The binder, a nanobody, covered one face of the N-terminal helix of a bacterial nucleotidyltransferase domain-containing protein, along with the neighboring strand near that target's C-terminus.

Target sequence: MKPDSPTIAELVQRIVAVANPVRIILFGSAAREEMTPDSDLDVLVVVPEGQHRRRTAGKIYMNLIGFGTPVDVVVATEDDLQRYGDNFSLVYYPVLREGKEVYAAS

Starting nanobody: EVQLVESGGGLVQAGGSLRLSCAASGFTVSDYYMYWYRQAPGKEREWVAAISSDGRINYADSVKGRFTISRDNSKNTVYLQMNSLKPEDTAVYYCNVLRYNSSGVLVAYWGQGTQVTVSS

Predicted complex (target, then binder):
């Protein structure tokens, strides 16, 4: 199943409201268009260097209260992706190969 | 073409009030989330308030109870009523909207901003 466009737009808009992402990338079953009713939305939120990853994730999770679909949020910098993107045991590996960009800062 | 024009900023004493306007053209404000952000010198841009297409309203904790977002669809305009202003509210205030580009990616469109200065 493909995630519905209004749901993704809402997710993006809630993330952008509390963080300054460079881009937001869907991955996992949503990016592969293989969602079931039990599927979570998996997102990578790419932020500028120097931002606090855990604090940013916390602000995002707080702004997703009541969203209606479970969301797994990973916050990373471009340096994280460069350093760890080829490690097949880490979350960045599938994101960089199967991820679908849904937001870009202009 | 999409345009957002903020107005209503100025210099005000602490405890005072201002009403900001964001006049939109090129789209209908009631079809989209509309946001107010602010940016003080040397700081990251910070979300202030949002109104959803179906009328849900959220505020940043720092402004709850003091600021009110609203819209007037007949004027295609979004407002930010700011009461009980404090010096820490000093910033350039922006409105924005997220819209899809030709590749199906959401991208932010910003106005030019309006300066709010709160003196003690």
């Amino acid at each position: 199943m493909k995630p519905d466009s209004p749901t993704i737009a809402e997710l993006v808009q809630r993330i952008v409201a509390v963080a300054n992402p460079v881009r937001i990338i869907l991955f996992g079953s949503a990016a592969r268009e293989e969602m079931t009713p039990d599927s979570d939305l998996d997102v990578l939120v790419v932020v500028p260097e120097g931002q606090h990853r855990r604090r940013t994730a916390g602000k995002i999770y707080m702004n997703l209260i009541g969203f209606g679909t479970p969301v797994d949020v990973v916050v990373a910098t471009e340096d994280d992706l460069q350093r760890y993107g080829d490690n097949f045991s880490l979350v960045y590996y599938p994101v960089l190969r199967e991820g679908k960009e849904v937001y870009a800062a202009s | 073409e999409v345009q957002l024009v903020e107005s209503g900023g100025g210099l005000v004493q602490a405890g005072g009030s201002l009403r900001l306007s964001c006049a939109a053209s090129g789209f209908t404000v009631s079809d989209y989330y509309m946001y107010w952000y602010r940016q003080a010198p040397g700081k990251e841009r910070e979300w202030v308030a949002a109104i959803s297409s179906d009328g849900r309203i959220n505020y940043a904790d720092s402004v709850k109870g003091r600021f009110t977002i609203s819209r007037d669809n007949s004027k295609n305009t979004v407002y930010l009523q700011m009461n009980s202003l404090k010096p820490e509210d000093t910033a350039v205030y922006y409105c924005n909207v997220l819209r899809y580009n030709s590749s199906g990616v959401l991208v932010a469109y910003w106005g030019q901003g309006t300066q709010v200065t709160v003196s003690s």

Residues were numbered sequentially along each chain, not by an antibody scheme. All structures were computational predictions, and every outcome was calculated from the modelled interface rather than measured.

In the starting design, the binder's CDR1 residues Y33 and Y35 lay against E10, Q13 and A17 of the target helix, with framework residue W47 over the helix's end. From CDR3, L98, V105 and L106 spanned the helix and strand, while Y100 reached the target's S5. This design was the initial running best.

Y35->S, in CDR1, was computed to be unfavorable. The tyrosine had rested on the target's A17 and hydrogen-bonded to the backbone of Q13, whereas serine only grazed Q13, probably being too short to span the gap. The binder shifted, and its Y33 lost a hydrogen bond to the target's E10. The starting design was kept.

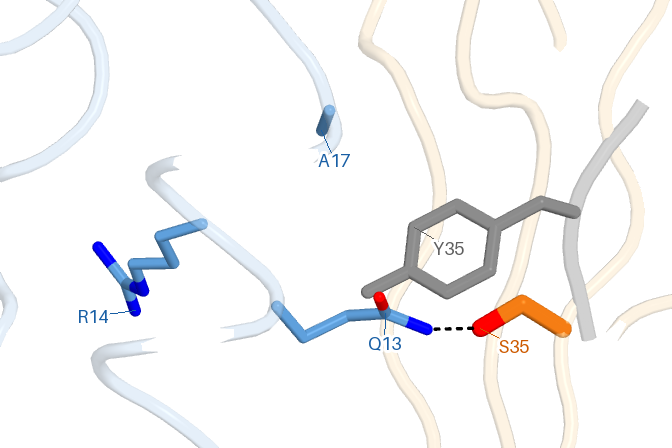
Y35->S beside target Q13, R14 and A17, with the old side chain in gray, the new one in orange and target residues in blue. Here and below, any dashes link polar atoms that lie close in one sampled model; the discussion ignores those that don't recur across predictions.

L106->D, in CDR3, was predicted to be severely damaging. Leucine had packed against the target's A9 and V12 while its backbone paired with V102 and A104. The variant could not be placed reliably on the target, plausibly because a carboxylate is costly to bury against nonpolar side chains.

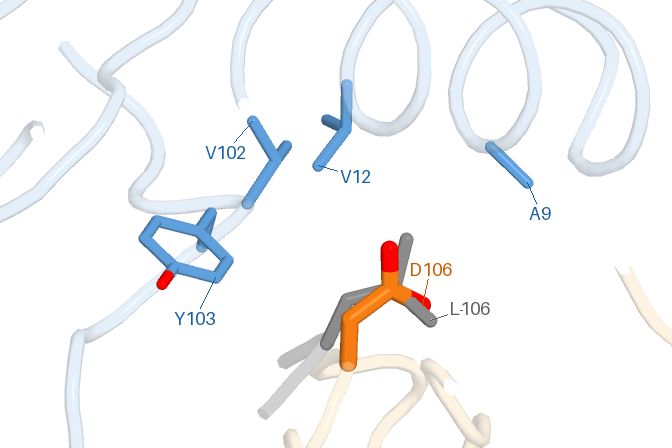
L106->D overlaid on the earlier pose, with target A9, V12, V102 and Y103.

With R56->Q in CDR2, predicted binding was weaker. Arginine had sat close to the target's R14, another positive charge, while glutamine made only glancing contact with the target's N63. Removing the apparent repulsion did not help, and the contacts did not show why.

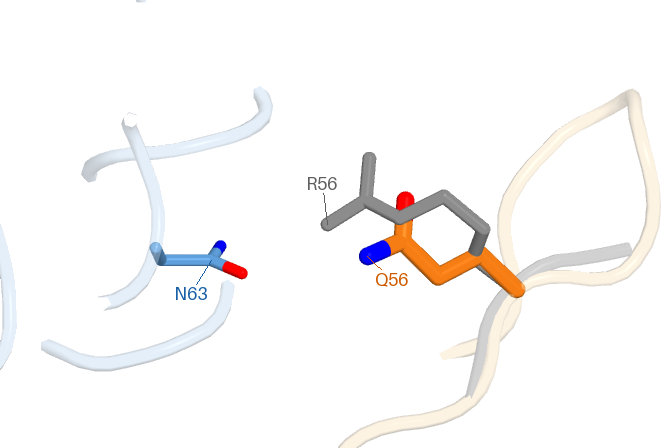
R56->Q near target N63, with the old binder overlaid on the new pose.

I57->P, also in CDR2, improved the modelled interface and became the running best. Neither residue touched the target consistently. Proline restricts the backbone and may have steadied the loop, although no direct contact accounted for the gain.

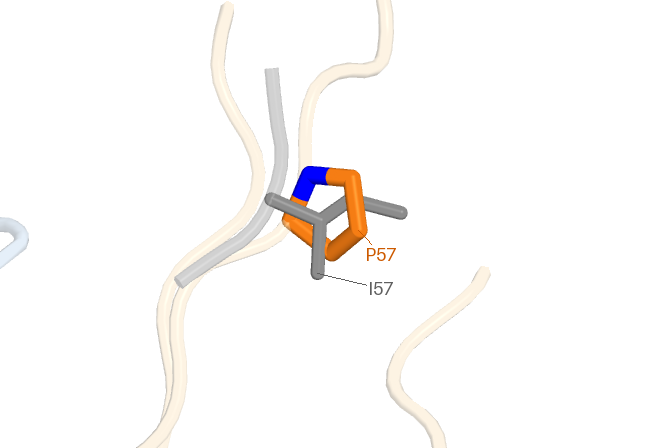
I57->P with the old binder overlaid on the new pose and no target residue near enough to draw.

Y32->R, in CDR1, was predicted to be advantageous and joined P57 in the running best. Both side chains merely brushed the target's Q13. Elsewhere, binder R56 gained a hydrogen bond to target N63, and binder D61 lost a salt bridge to target R55. The benefit may have been indirect, through loop positioning or longer-range electrostatics.

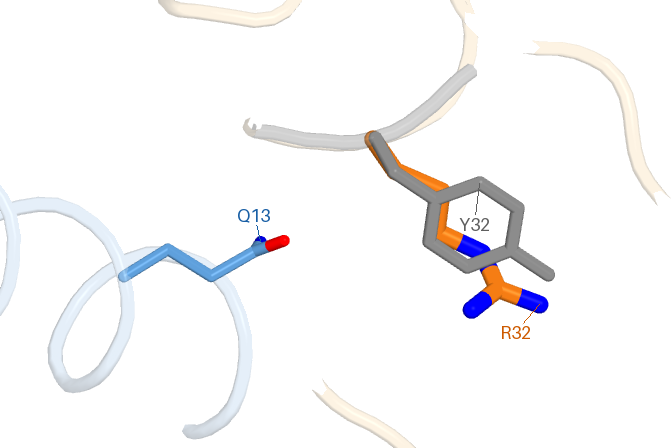
Y32->R beside target Q13.

After A50->L in CDR2, the modelled interface deteriorated sharply. The binder's alanine had fitted against the target's A17, and with leucine no dependable binding arrangement emerged. The larger side chain probably crowded a spot where the two proteins approached closely.

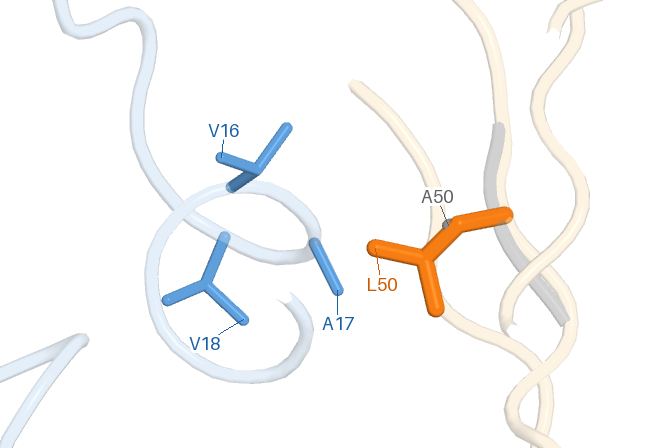
A50->L overlaid on the earlier pose, with target V16, A17 and V18.

The variant combining R32->N in CDR1 with Y100->F in CDR3 was computed to be strongly unfavorable. Asparagine lost arginine's faint contact with the target's Q13. Phenylalanine, lacking the hydroxyl, traded a hydrogen bond to the target's S5 for packing against S5 and A9. Binder L98 gained contact with target V16, while binder V105 lost target E101. The cost could not be assigned to either mutation alone.

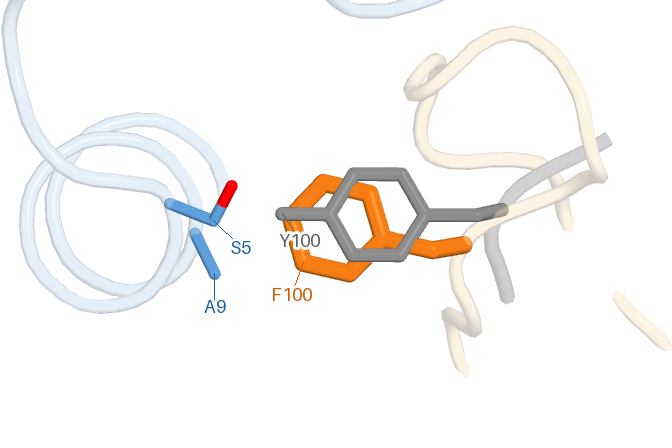
Y100->F beside target S5 and A9.

A50->Y made predicted binding much weaker. Tyrosine still touched the target's A17, but the surrounding contacts changed: the binder's Y33 came off A17, its N58 came off V18, and its R56 lost the hydrogen bond to N63. New contacts from binder Y37 and L98 to target V16 did not compensate. The ring may have wedged its neighbors away from the helix.

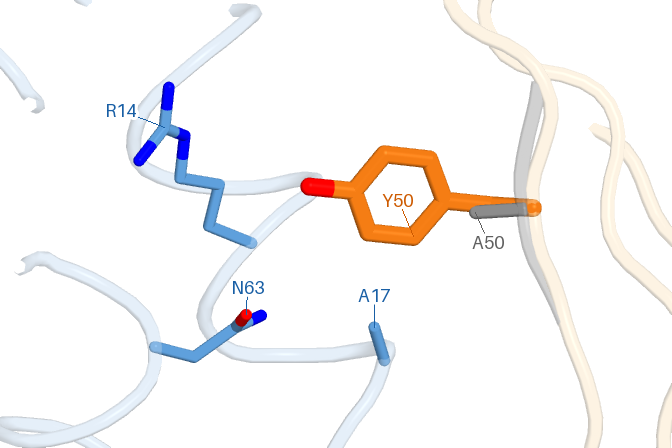
A50->Y with target R14, A17 and N63, the old binder overlaid on the new pose.

Together, the CDR1 mutations Y33->L and Y35->F were predicted to be highly damaging. In the running best, Y33 lay across the target's E10, Q13, R14 and A17 and hydrogen-bonded to E10, while Y35 covered V16 and A17 and bonded to the Q13 backbone. The variant had no trustworthy placement. Losing the hydroxyls or the broad ring at position 33 could have been responsible, but their effects were not separated.

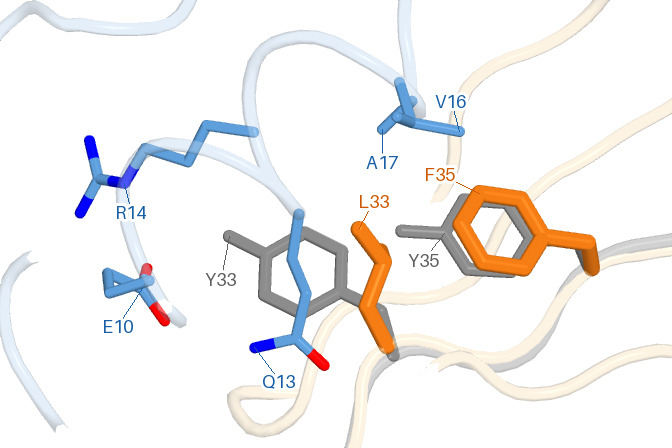
Y33->L and Y35->F overlaid on the earlier pose, with target E10, Q13, R14, V16 and A17.

A50->G was computed to be very unfavorable. It removed the methyl group that had met the target's A17, and the binder's position became uncertain. Glycine may have left a cavity or loosened the backbone. Taken with the leucine and tyrosine results, this suggested a space closely matched to alanine.

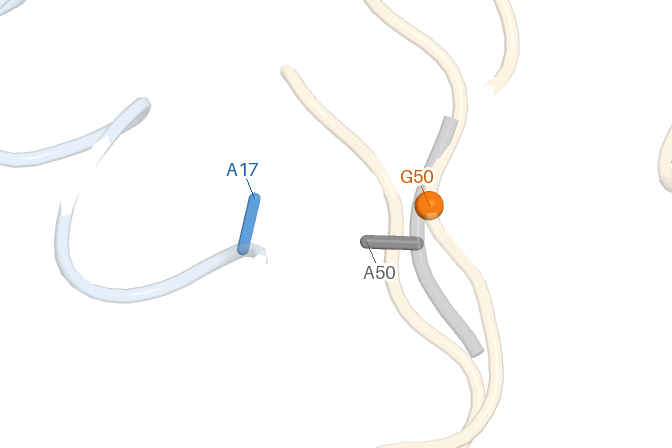
A50->G beside target A17.

With L106->F, the modelled interface deteriorated greatly. Phenylalanine kept the backbone pairing and the packing against the target's A9 and V12, and also reached Q13 and Y103. However, binder L98 moved from target Q13 to V16, and binder Y100 exchanged its hydrogen bond to target S5 for contact with D4. The ring touched more of the target but seemed to displace its CDR3 neighbors.

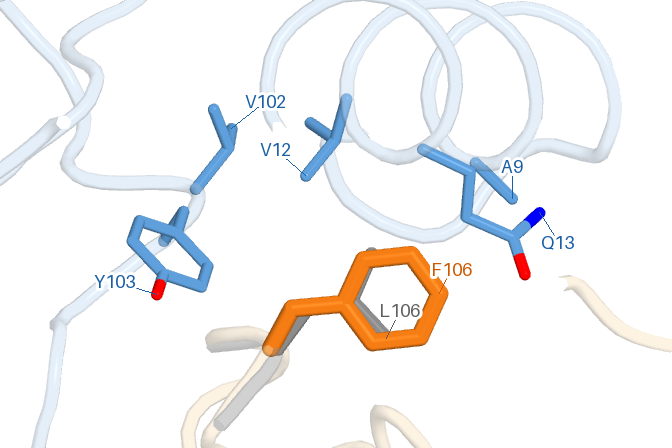
L106->F among target A9, V12, Q13, V102 and Y103.

V29->I in CDR1, paired with Y100->W in CDR3, gave stronger predicted binding, and both were carried into the running best alongside R32 and P57. Position 29 had no persistent target contact before or after. Tryptophan replaced the hydrogen bond to the target's S5 with packing across S5, I8 and A9. Binder L98 also gained target V16, while binder R56 lost its bond to target N63. The broad indole covering the start of the helix was a plausible source of the gain, though I29 could have contributed by shaping CDR1.

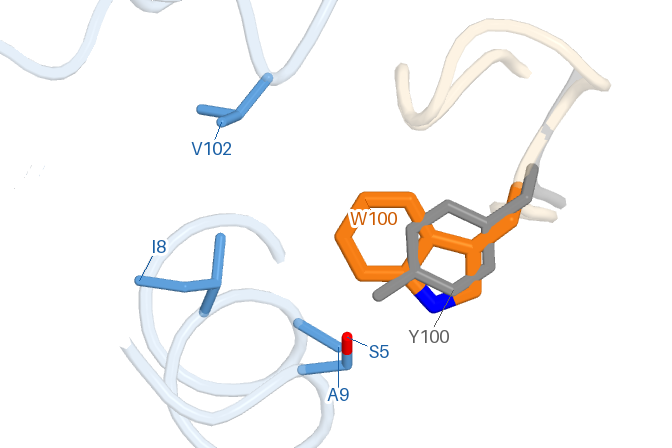
Y100->W with target S5, I8, A9 and V102.

R32->Y in CDR1 plus P57->T in CDR2 was predicted to be severely damaging. Position 32 still only skimmed the target's Q13, and position 57 still had no lasting contact, so the contacts left the loss unexplained. A change in loop conformation was one possibility.

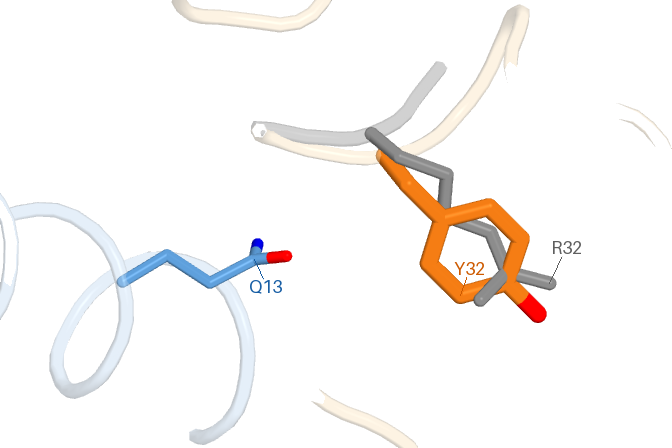
R32->Y beside target Q13.

R32->Y alone was computed to be unfavorable. Its marginal contact with the target's Q13 was unchanged, but the result agreed with the earlier preference for arginine. Because the loss was smaller than with P57->T included, it also supported a separate contribution from the proline.

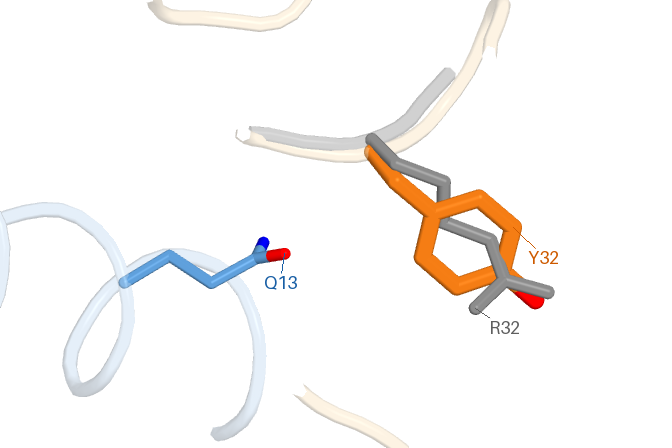
The single mutation R32->Y, with target Q13.

For Y35->S in CDR1 with W100->M in CDR3, predicted binding was far weaker. Serine hydrogen-bonded to the target's Q13 but gave up the ring's packing against V16 and A17, and methionine touched D4 instead of S5, I8 and A9. The binder shifted, its R32 forming a salt bridge and hydrogen bond with target D4 and its N58 bonding to target N63. Meanwhile, binder Y33 and A50 both left target A17, and Y33 lost its bond to E10. The new polar contacts apparently could not replace the lost fit along the helix.

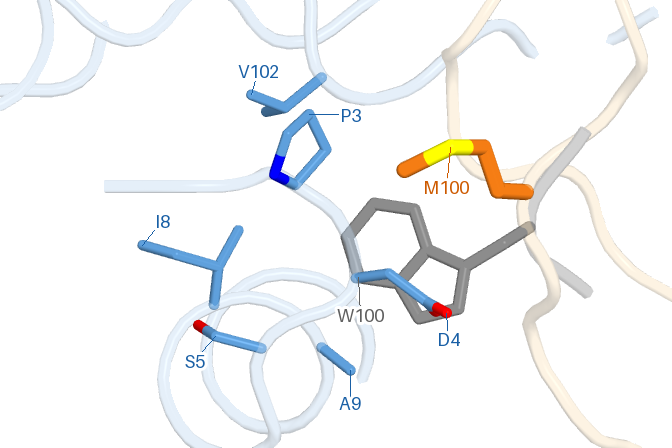
W100->M with target P3, D4, S5, I8, A9 and V102.

The modelled interface of the variant carrying Y33->M in CDR1 and N58->Y in CDR2 deteriorated steeply. Y33 had lain along the target helix and N58 against its V18, and with both replaced the complex could not be modelled with confidence. Methionine lacks tyrosine's ring and hydroxyl, and tyrosine at 58 added bulk, so either might have been the cause.

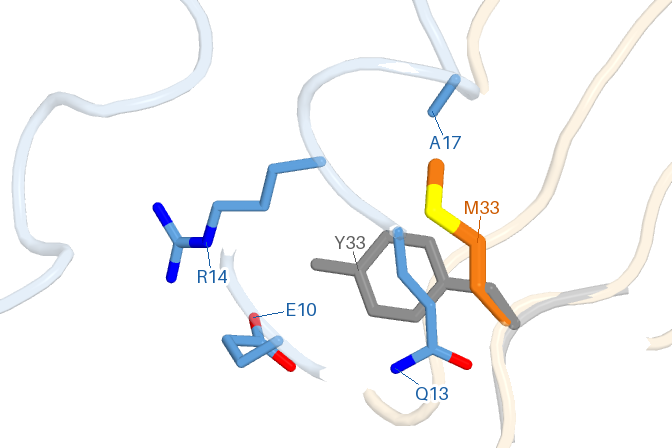
Y33->M overlaid on the earlier pose, with target E10, Q13, R14 and A17.

Y33->V, on its own, was predicted to be highly damaging. No reliable bound arrangement was found. The short, branched valine presumably could not cover the target helix from E10 to A17, and it had no hydroxyl to offer E10. Replacing Y33 was therefore enough by itself to disrupt the modelled complex.

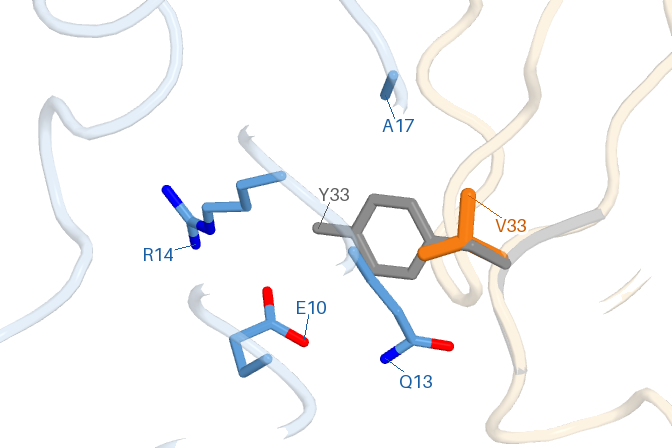
Y33->V overlaid on the earlier pose, with target E10, Q13, R14 and A17.

The best design overall carried V29->I, Y32->R, I57->P and Y100->W. Its interface was predicted with confidence and was computed to be far more favorable than that of the starting design.

Final nanobody: EVQLVESGGGLVQAGGSLRLSCAASGFTISDRYMYWYRQAPGKEREWVAAISSDGRPNYADSVKGRFTISRDNSKNTVYLQMNSLKPEDTAVYYCNVLRWNSSGVLVAYWGQGTQVTVSS

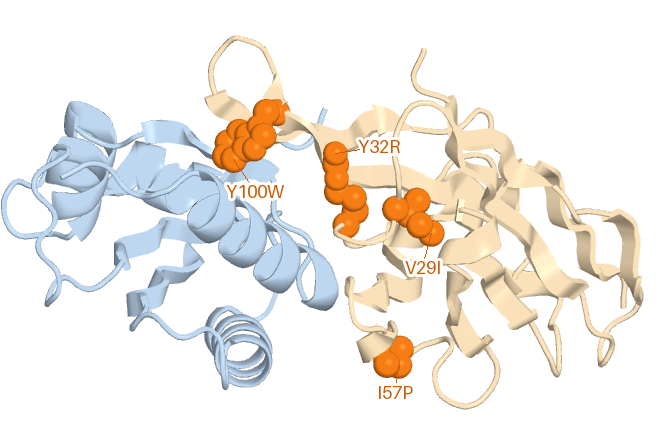
The whole final complex, with the target in pale blue, the binder in pale orange and the side chains that differ from the start as orange spheres.

Against this target, the predictions favored aromatic side chains laid along the helix. Binder positions 33 and 35 were best served by tyrosines, which combined packing with hydrogen bonds to the target's E10 and the backbone of Q13. Opposite the target's A17, position 50 favored alanine over both larger and smaller residues, with binder W47 and N58 completing the cover of the helix's end.

In CDR3, the predictions favored a medium-sized aliphatic residue, leucine, at 106, resting on the target's A9 and V12 while its backbone paired with the strand. Binder L98 and V105 added packing nearby but were never varied. Tryptophan at 100 covered the start of the helix, although its benefit was seen only together with I29. Arginine at 32 and proline at 57 were preferred despite little or no direct contact, and R56 was preferred to glutamine despite the target's nearby R14.

The changes to avoid, by these predictions, were shrinking Y33 or Y35, changing the size of A50, and putting a negative charge or an aromatic ring at 106. Extra contacts were not enough when they came with a disturbed fit along the helix.